The target was a DUF4143 domain-containing protein from Rikenellaceae.

Target sequence: MNRYQLYTRLRHALTAAHWRGYAVHSPMMYRFIREVVLPTPRRRLPEAIIDRYGTENVATVDSVADLKAVQDKQVVILREPFRSAAEREEFEAWFVRTHAVAAHLQGLLVLFFDPKLQKQFFRIRN

Starting minibinder sequence: QDYGEPDGTFIDSDGDEISVIFDENDKLRILEDDEYYTAEVMNMEEVDEGVEVDVMAYPAEEDNPNEIYIFTFIIDPNQ

Co-folded model of the target and the binder:
């Protein structure tokens, strides 16, 4: 974990608005938090997401560049977002133009590309 | 006890070396003077040297701590 990643984790610990799913009004996001996130230790969360959505439907990446290159997955997992302020800005510029639901967890960013879902960004603390 | 590899090491506002650790359950720990603490982030403020972080802490083995400590350190996210 680099300095910017550590800073992001500390800031998330201070500021996340949706502790344990409180005030989440998306049925899909609430179910994801309650059924996948809360029962799963942090280090196993990528595996639990893969189990829930299927290996063929999930990609795991370590950078925004790789996230942008993955075009055919239902779910994308970005580990340890972000490596720098520039990478965060790159993500934000891309996300503005992208129809997805994002869940920023501690040390993980999960994107759902279901066109039926309303585009949203959630900051969630476990 | 060992809560994992330090995620960062800093000099706090008192001149003491502290290690910052997010453990396997994503719980924030401080290691200072060979003692582990449970910690929570209480404040973050931009200063000239970076971001000043205040954490509230108590010894990791205490269920009902009698004393609560504050560790203050600076993280430069651009370093």
């Amino acid at each position: 974990m680099n300095r910017y990643q550590l800073y992001t984790r500390l800031r998330h610990a201070l500021t996340a608005a949706h502790w344990r799913g409180y005030a989440v009004h998306s049925p899909m996001m609430y179910r994801f938090i309650r059924e996948v996130v809360l029962p799963t230790p942090r280090r196993r969360l990528p595996e639990a997401i893969i189990d829930r959505y299927g290996t063929e439907n999930v990609a795991t990446v370590d950078s925004v560049a790789d996230l942008k290159a993955v075009q055919d997955k239902q779910v994308v997992i970005l580990r340890e977002p972000f490596r720098s302020a520039a990478e965060r800005e790159e993500f934000e510029a891309w996300f503005v133009r992208t129809h997805a639901v994002a869940a920023h967890l501690q040390g993980l960013l999960v994107l759902f590309f279901d066109p039926k879902l309303q585009k949203q960004f959630f900051r969630i603390r476990n | 006890q060992d809560y994992g590899e330090p995620d960062g090491t800093f000099i706090d506002s008192d001149g003491d070396e502290i290690s910052v650790i997010f453990d396997e359950n994503d719980k924030l720990r401080i290691l200072e003077d060979d003692e582990y603490y449970t910690a929570e982030v209480m404040n973050m403020e931009e200063v000239d040297e970076g971001v000043e972080v205040d954490v509230m802490a108590y010894p990791a083995e205490e269920d009902n701590p009698n004393e609560i400590y504050i560790f203050t350190f600076i993280i430069d996210p651009n370093q």

All structures and binding outcomes described here were predicted by computation, and none was measured.

Round 1 made the edit E40Q on the binder's fourth strand, where E40 had no consistent contact with the target. Computed binding stayed about level. Q40 found no lasting partner either, so the charge seemed to matter little in this pose, and the starting design remained the incumbent.

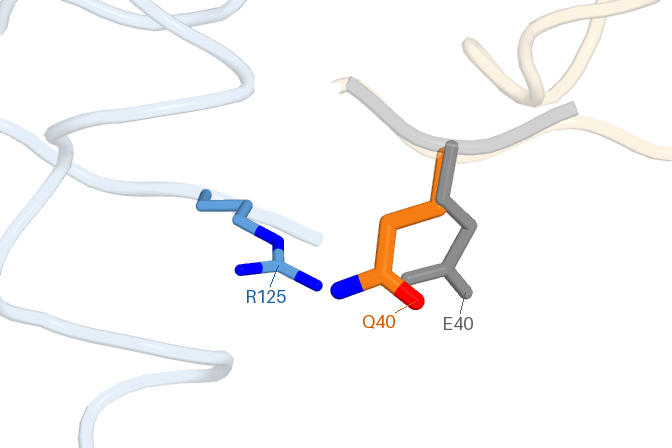
E40Q near target R125, with the old side chain in gray, the new one in orange and the target in blue. Here and below, any dashes link polar atoms that lie close in one sampled model; the text goes by what most predictions agree on, which may be fewer bonds.

Round 2 tried F10P on the first strand, replacing a ring that rested against target R3 and L6. The edit was predicted to diminish binding, and the variant could not be placed reliably on the target. Proline removes both the aromatic surface and a backbone hydrogen-bond donor, so it may have harmed the strand as well as the contact.

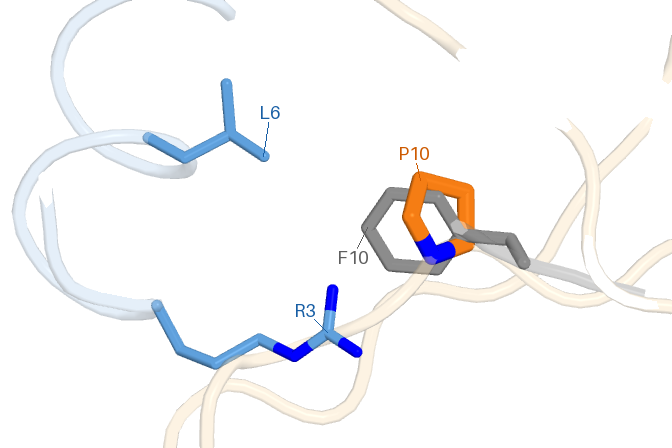
F10P laid onto the incumbent's pose, with target R3 and L6.

In round 3, T9D changed the neighboring residue, whose backbone hydrogen-bonded to target R3. Expected affinity was essentially unchanged, and the edit was not kept. D9 made the same bond, which plausibly did not depend on the side chain. Elsewhere, binder M56 met target Y30 and binder E67 met target R125, without evident benefit.

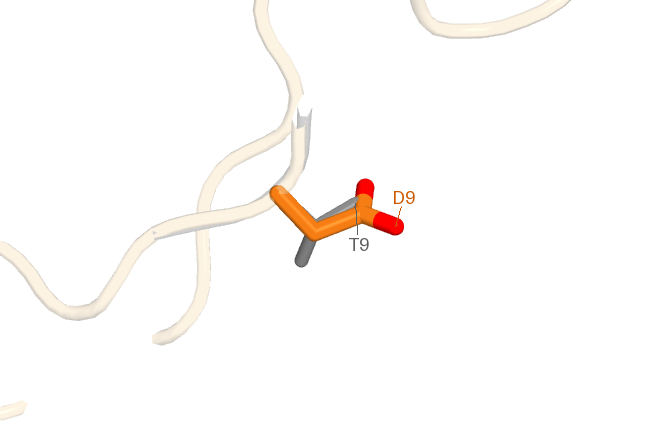
T9D, with the old binder laid onto the new pose and no target residue close enough to draw.

Round 4 combined F22E+V41Y. Binder F22, on the second strand, lay against target L6, R9 and L10, while V41, on the fourth, touched target L10 and L14. The pair was inferior by the score and gave no dependable pose. A charge beside the leucines or a bulky ring in place of valine could each have disrupted nonpolar packing.

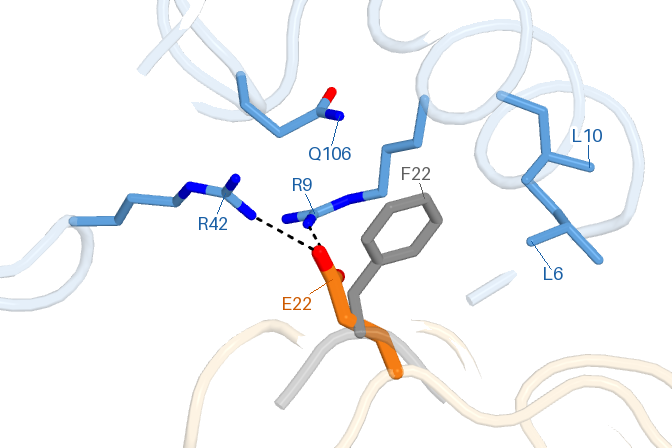
F22E with target L6, R9, L10, R42 and Q106.

Round 5 brought M44H+F73W. Binder M44, on the fourth strand, reached target Y7, L10, R11 and L14, and F73, on the sixth, contacted target L10. Predicted binding was about the same, so the incumbent stayed. H44 kept only L14, W73 merely grazed L10, and the binder shifted. Its M42 gained target R34 and L38, its F10 traded target R3 for L10, and its D7 and F22 left target L6. These gains and losses may have roughly cancelled.

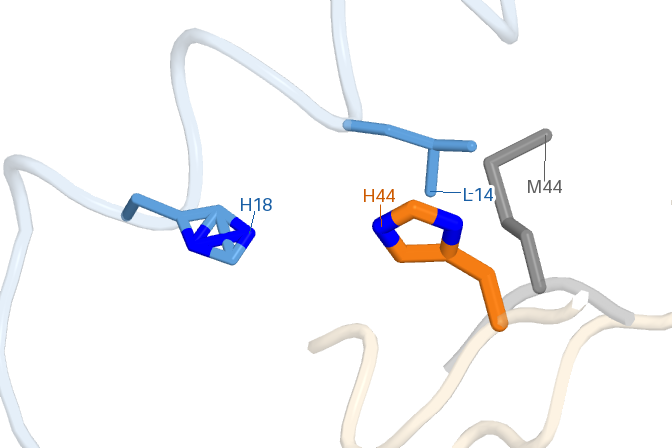
M44H with target L14 and H18, the old binder laid onto the new pose.

Round 6 tested M42I at a fourth-strand position that only brushed target L14. Computed binding went up, and this variant became the incumbent. I42 touched L14 just as lightly, so its contacts did not explain the gain. One possibility is that isoleucine, a beta-branched residue well suited to strands, steadied this part of the sheet.

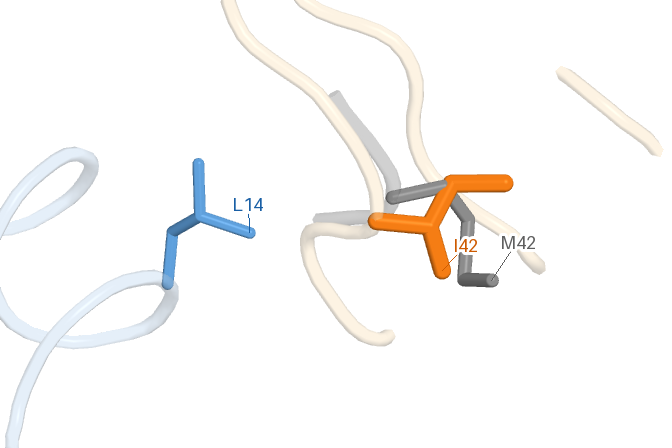
M42I beside target L14.

Round 7 made D26A on the third strand. In the incumbent, D26 formed a salt bridge with target R9 and lay against target R42 and Q106. The edit was expected to reduce affinity sharply, and no trustworthy pose emerged. A methyl group offers these polar neighbors neither charge nor hydrogen bonds, which may have made it a poor match.

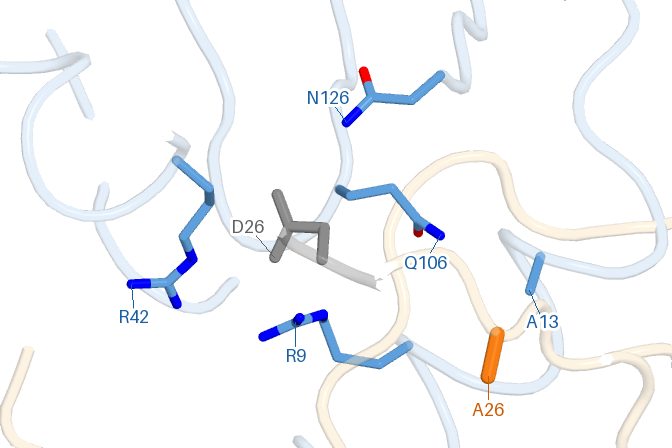
D26A laid onto the incumbent's pose, near target R9, R42 and Q106.

Round 8 paired D26I+N43I, changing the same partner of target R9 along with a fourth-strand asparagine that skimmed target L14. The combination was computed to be strongly unfavorable. Its placement was uncertain. A nonpolar branch among the target's arginines was a plausible cause, although the effect of N43I could not be separated.

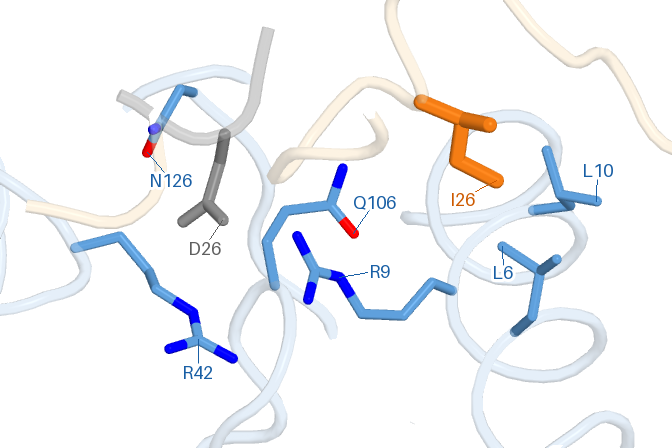
D26I laid onto the incumbent's pose, with target R9, R42 and Q106 among the surrounding residues.

In round 9, D7E+D26G lengthened a first-strand residue that touched target M1 and L6 and removed the side chain bridging to target R9. Computed binding went down, and the model settled on no reliable arrangement. The longer acid might have fitted less well, or glycine might have loosened the third strand, but the pair did not distinguish these possibilities.

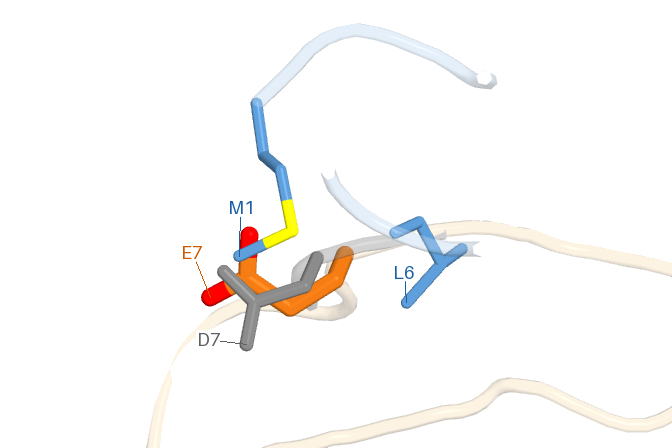
D7E beside target M1 and L6.

Round 10 introduced F10L+L28Q. Binder F10 covered target R3 and L6, and L28, on the third strand, sat against target L10. The variant was far inferior by the score and had no credible pose. Shrinking one hydrophobic side chain and making another polar probably weakened the surface facing the target's leucines, in unknown proportions.

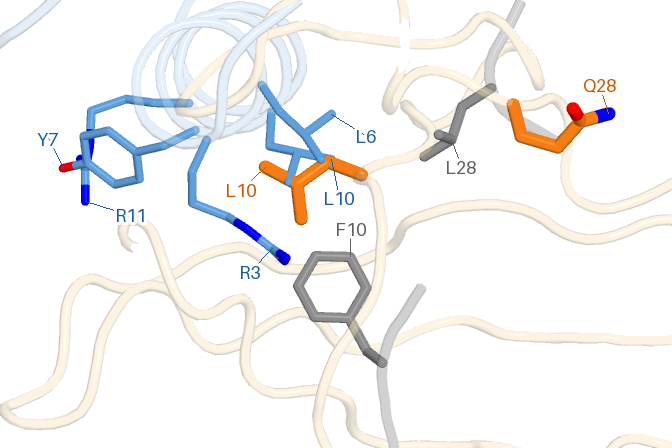
F10L+L28Q laid onto the incumbent's pose, with target R3, L6, Y7, L10 and R11.

Round 11 placed E61L in a binder loop that had no persistent contact with the target at that position. The edit was computed to be neutral and was not carried forward. L61 likewise made no steady contact, so its hydrophobic surface apparently had nothing to bury against.

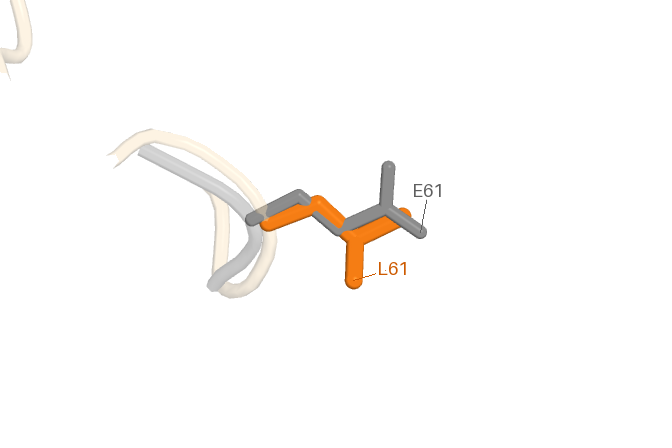
E61L, with no target residue close enough to draw.

Round 12 tried V20I+D26G. Binder V20, on the second strand, lightly touched target L6 and L10, while D26 held its salt bridge to target R9. Expected affinity hardly moved, and the incumbent stood. I20 stayed at the fringe of both leucines, the G26 backbone hydrogen-bonded to target Q106, and binder D7 lost target L6. The salt bridge was thus dispensable here, perhaps because the new bond compensated. The contrast with round 9 suggested that the edit accompanying glycine mattered.

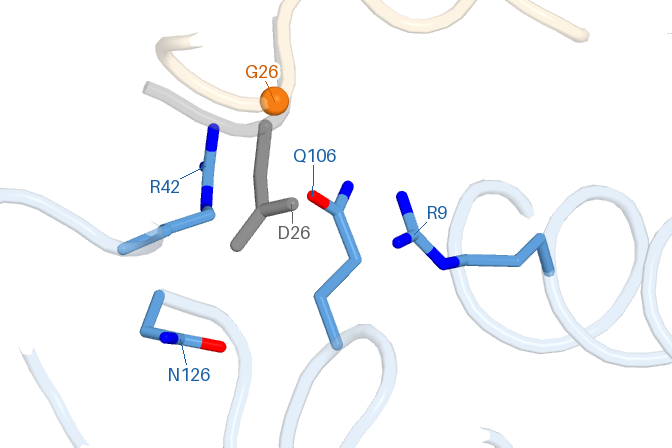
D26G with target R9, R42, Q106 and N126.

Round 13 made M44Y alone, replacing the methionine that lay among target Y7, L10, R11 and L14. This was predicted to diminish binding greatly, and no pose could be trusted. A large, rigid ring probably could not follow the contour that flexible methionine did. The smaller histidine had been tolerated in round 5, but with a second edit and a shifted pose.

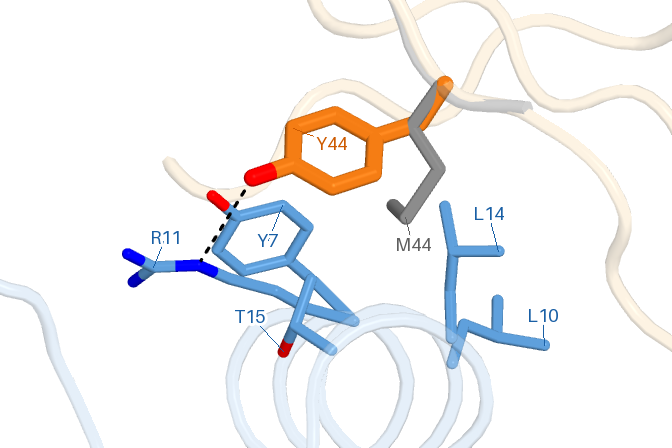
M44Y among target Y7, L10, R11, L14 and T15.

In round 14, V41L added one carbon to a side chain contacting target L10 and L14. Computed binding fell, leaving the binder's position unresolved. Since leucine is also hydrophobic, size or beta-branching seemed the likelier issue, a reading consistent with the tyrosine variant of round 4.

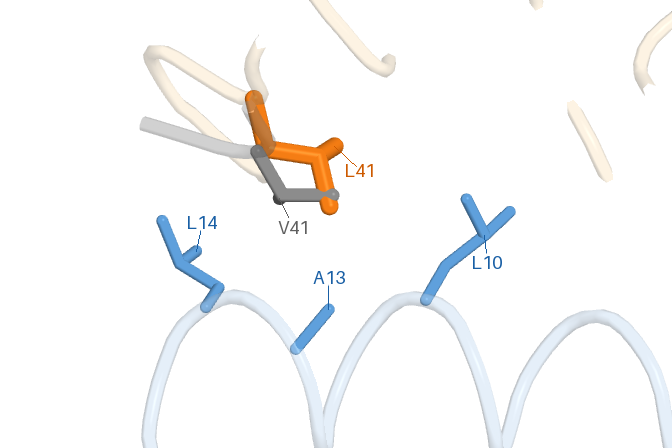
V41L beside target L10, A13 and L14.

Round 15 returned to the aspartate beside target R9, R42 and Q106 with D26V. The edit was computed to be highly unfavorable and yielded no convincing pose. Together with the alanine and isoleucine variants, and the tolerance of glycine in round 12, this suggested that a nonpolar side chain here cost more than the loss of charge alone.

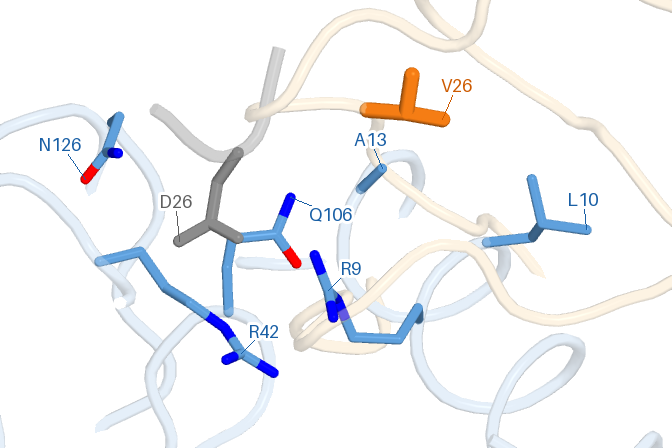
D26V laid onto the incumbent's pose, near target R9, R42 and Q106.

Round 16 combined D26S+E40Q. In the incumbent both acids formed salt bridges, D26 with target R9 and E40 with target R125. The pair was predicted to boost binding greatly, and it joined M42I in a new incumbent. S26 hydrogen-bonded to target R9, and Q40 to the backbone of target R20 and Y22. The pose shifted, bringing binder I42 against target Y30 and adding backbone hydrogen bonds from I42 to target R34 and from binder T9 to target R3. Binder E24 lost its salt bridge to target R43.

Serine kept a small polar group beside the arginine, and glutamine, unlike charged glutamate, can donate hydrogen bonds to backbone carbonyls. Together they may have favored the new seating. Neither could take sole credit, since D26S was never tried alone and E40Q had been neutral in the starting design.

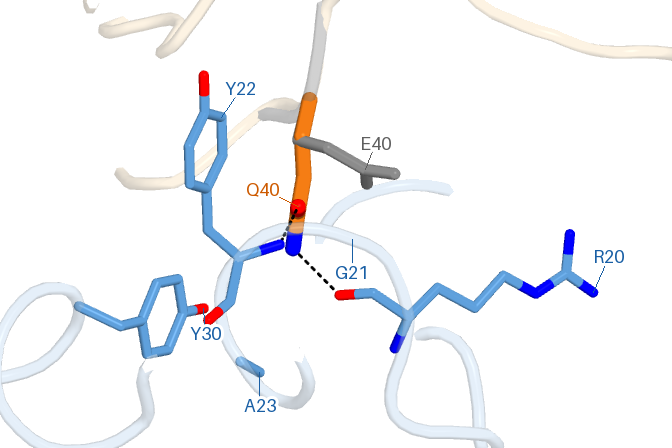
E40Q with target R20, G21, Y22, A23 and Y30, the old binder laid onto the new pose.

Round 17 applied F22Q+M44D to this design. Binder F22 contacted target L6, R9 and L10, and binder M44 spanned target Y7, L10, R11 and L14. Computed binding dropped steeply, with no well-defined complex. Both edits put polar groups against the leucine-rich face of the target helix, where burying them was probably costly, though their separate effects were unknown.

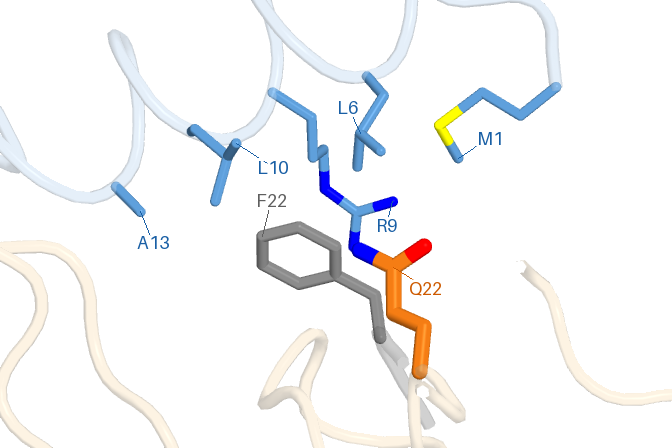
F22Q laid onto the incumbent's pose, near target L6, R9 and L10.

Round 18 tested Q40S+V41R, altering the glutamine bonded to the backbone of target R20 and Y22 and the valine resting on target L14. The pair was expected to reduce affinity severely, and the variant could not be positioned with confidence. Serine may have been too short to reach that backbone, and arginine too long and charged for the valine's place. Either could have sufficed.

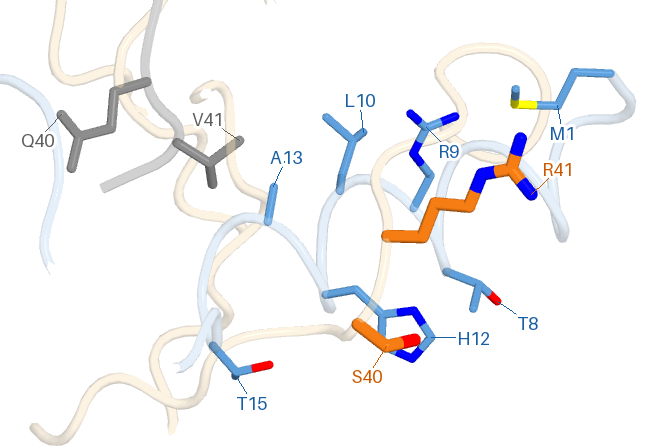
Q40S+V41R laid onto the incumbent's pose, with target residues including R9, L10, H12 and A13.

Round 19 made N66L in the loop before the sixth strand. Binder N66 hydrogen-bonded to target H25 and the backbone of target F121, lay against target F122, and paired backbone to backbone with target R123. By the score, the variant was far inferior. L66 kept only the bond to R123. Binder Q40 and P65 also lost contacts with target Y22, as did binder I68 with target I124. Leucine is similar in size to asparagine but lacks its amide, so those side-chain hydrogen bonds probably held the surrounding interface in place.

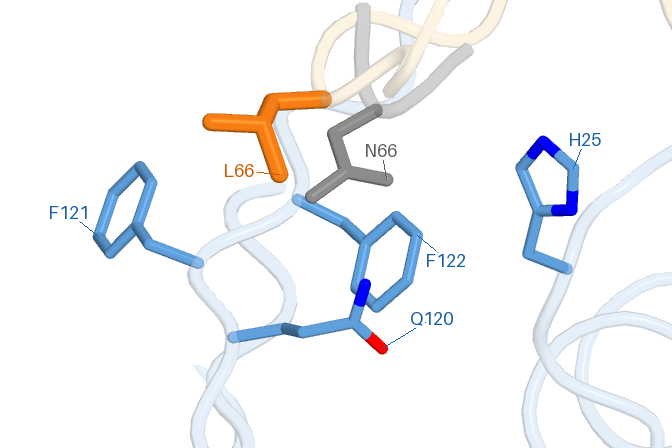
N66L with target H25, Q120, F121 and F122.

The best design was the incumbent from round 16, carrying D26S+E40Q+M42I, and its predicted binding was far above that of the start.

Final sequence: QDYGEPDGTFIDSDGDEISVIFDENSKLRILEDDEYYTAQVINMEEVDEGVEVDVMAYPAEEDNPNEIYIFTFIIDPNQ

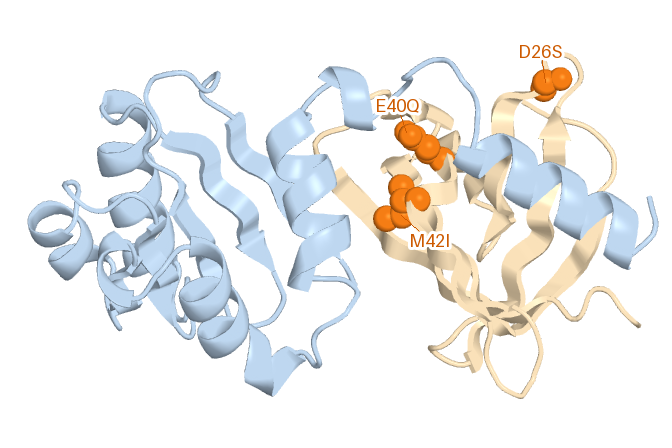
The whole final complex, with the target in pale blue, the binder in pale orange and the side chains changed by D26S+E40Q+M42I as orange spheres.

The predictions favored a binder that covered the target's helical stripe of L6, Y7, L10 and L14 with closely fitted hydrophobic side chains. These were aromatics at binder positions 10 and 22, leucine at 28, a compact valine at 41 and a flexible methionine at 44, supported by V51, F73, I75 and P77. The evidence for 22 and 28 came only from paired edits. Isoleucine was preferred to methionine at 42, where it ultimately lay against target Y30, R34 and L38.

Around that core, the predictions favored neutral hydrogen-bonding groups: serine at 26 facing target R9, together with glutamine at 40 facing the backbone of target R20 and Y22, and asparagine at 66 linking target H25 and F121. Binder I68 and I70 also paired their backbones with the target strand at R123 and R125, beside a salt bridge from binder E67 to target R125, although no edit tested those positions.

The changes to avoid, by these predictions, were proline at binder position 10, nonpolar side chains at 26 or 66, larger residues at 41, tyrosine at 44, and combinations that put acids or amides on the hydrophobic face.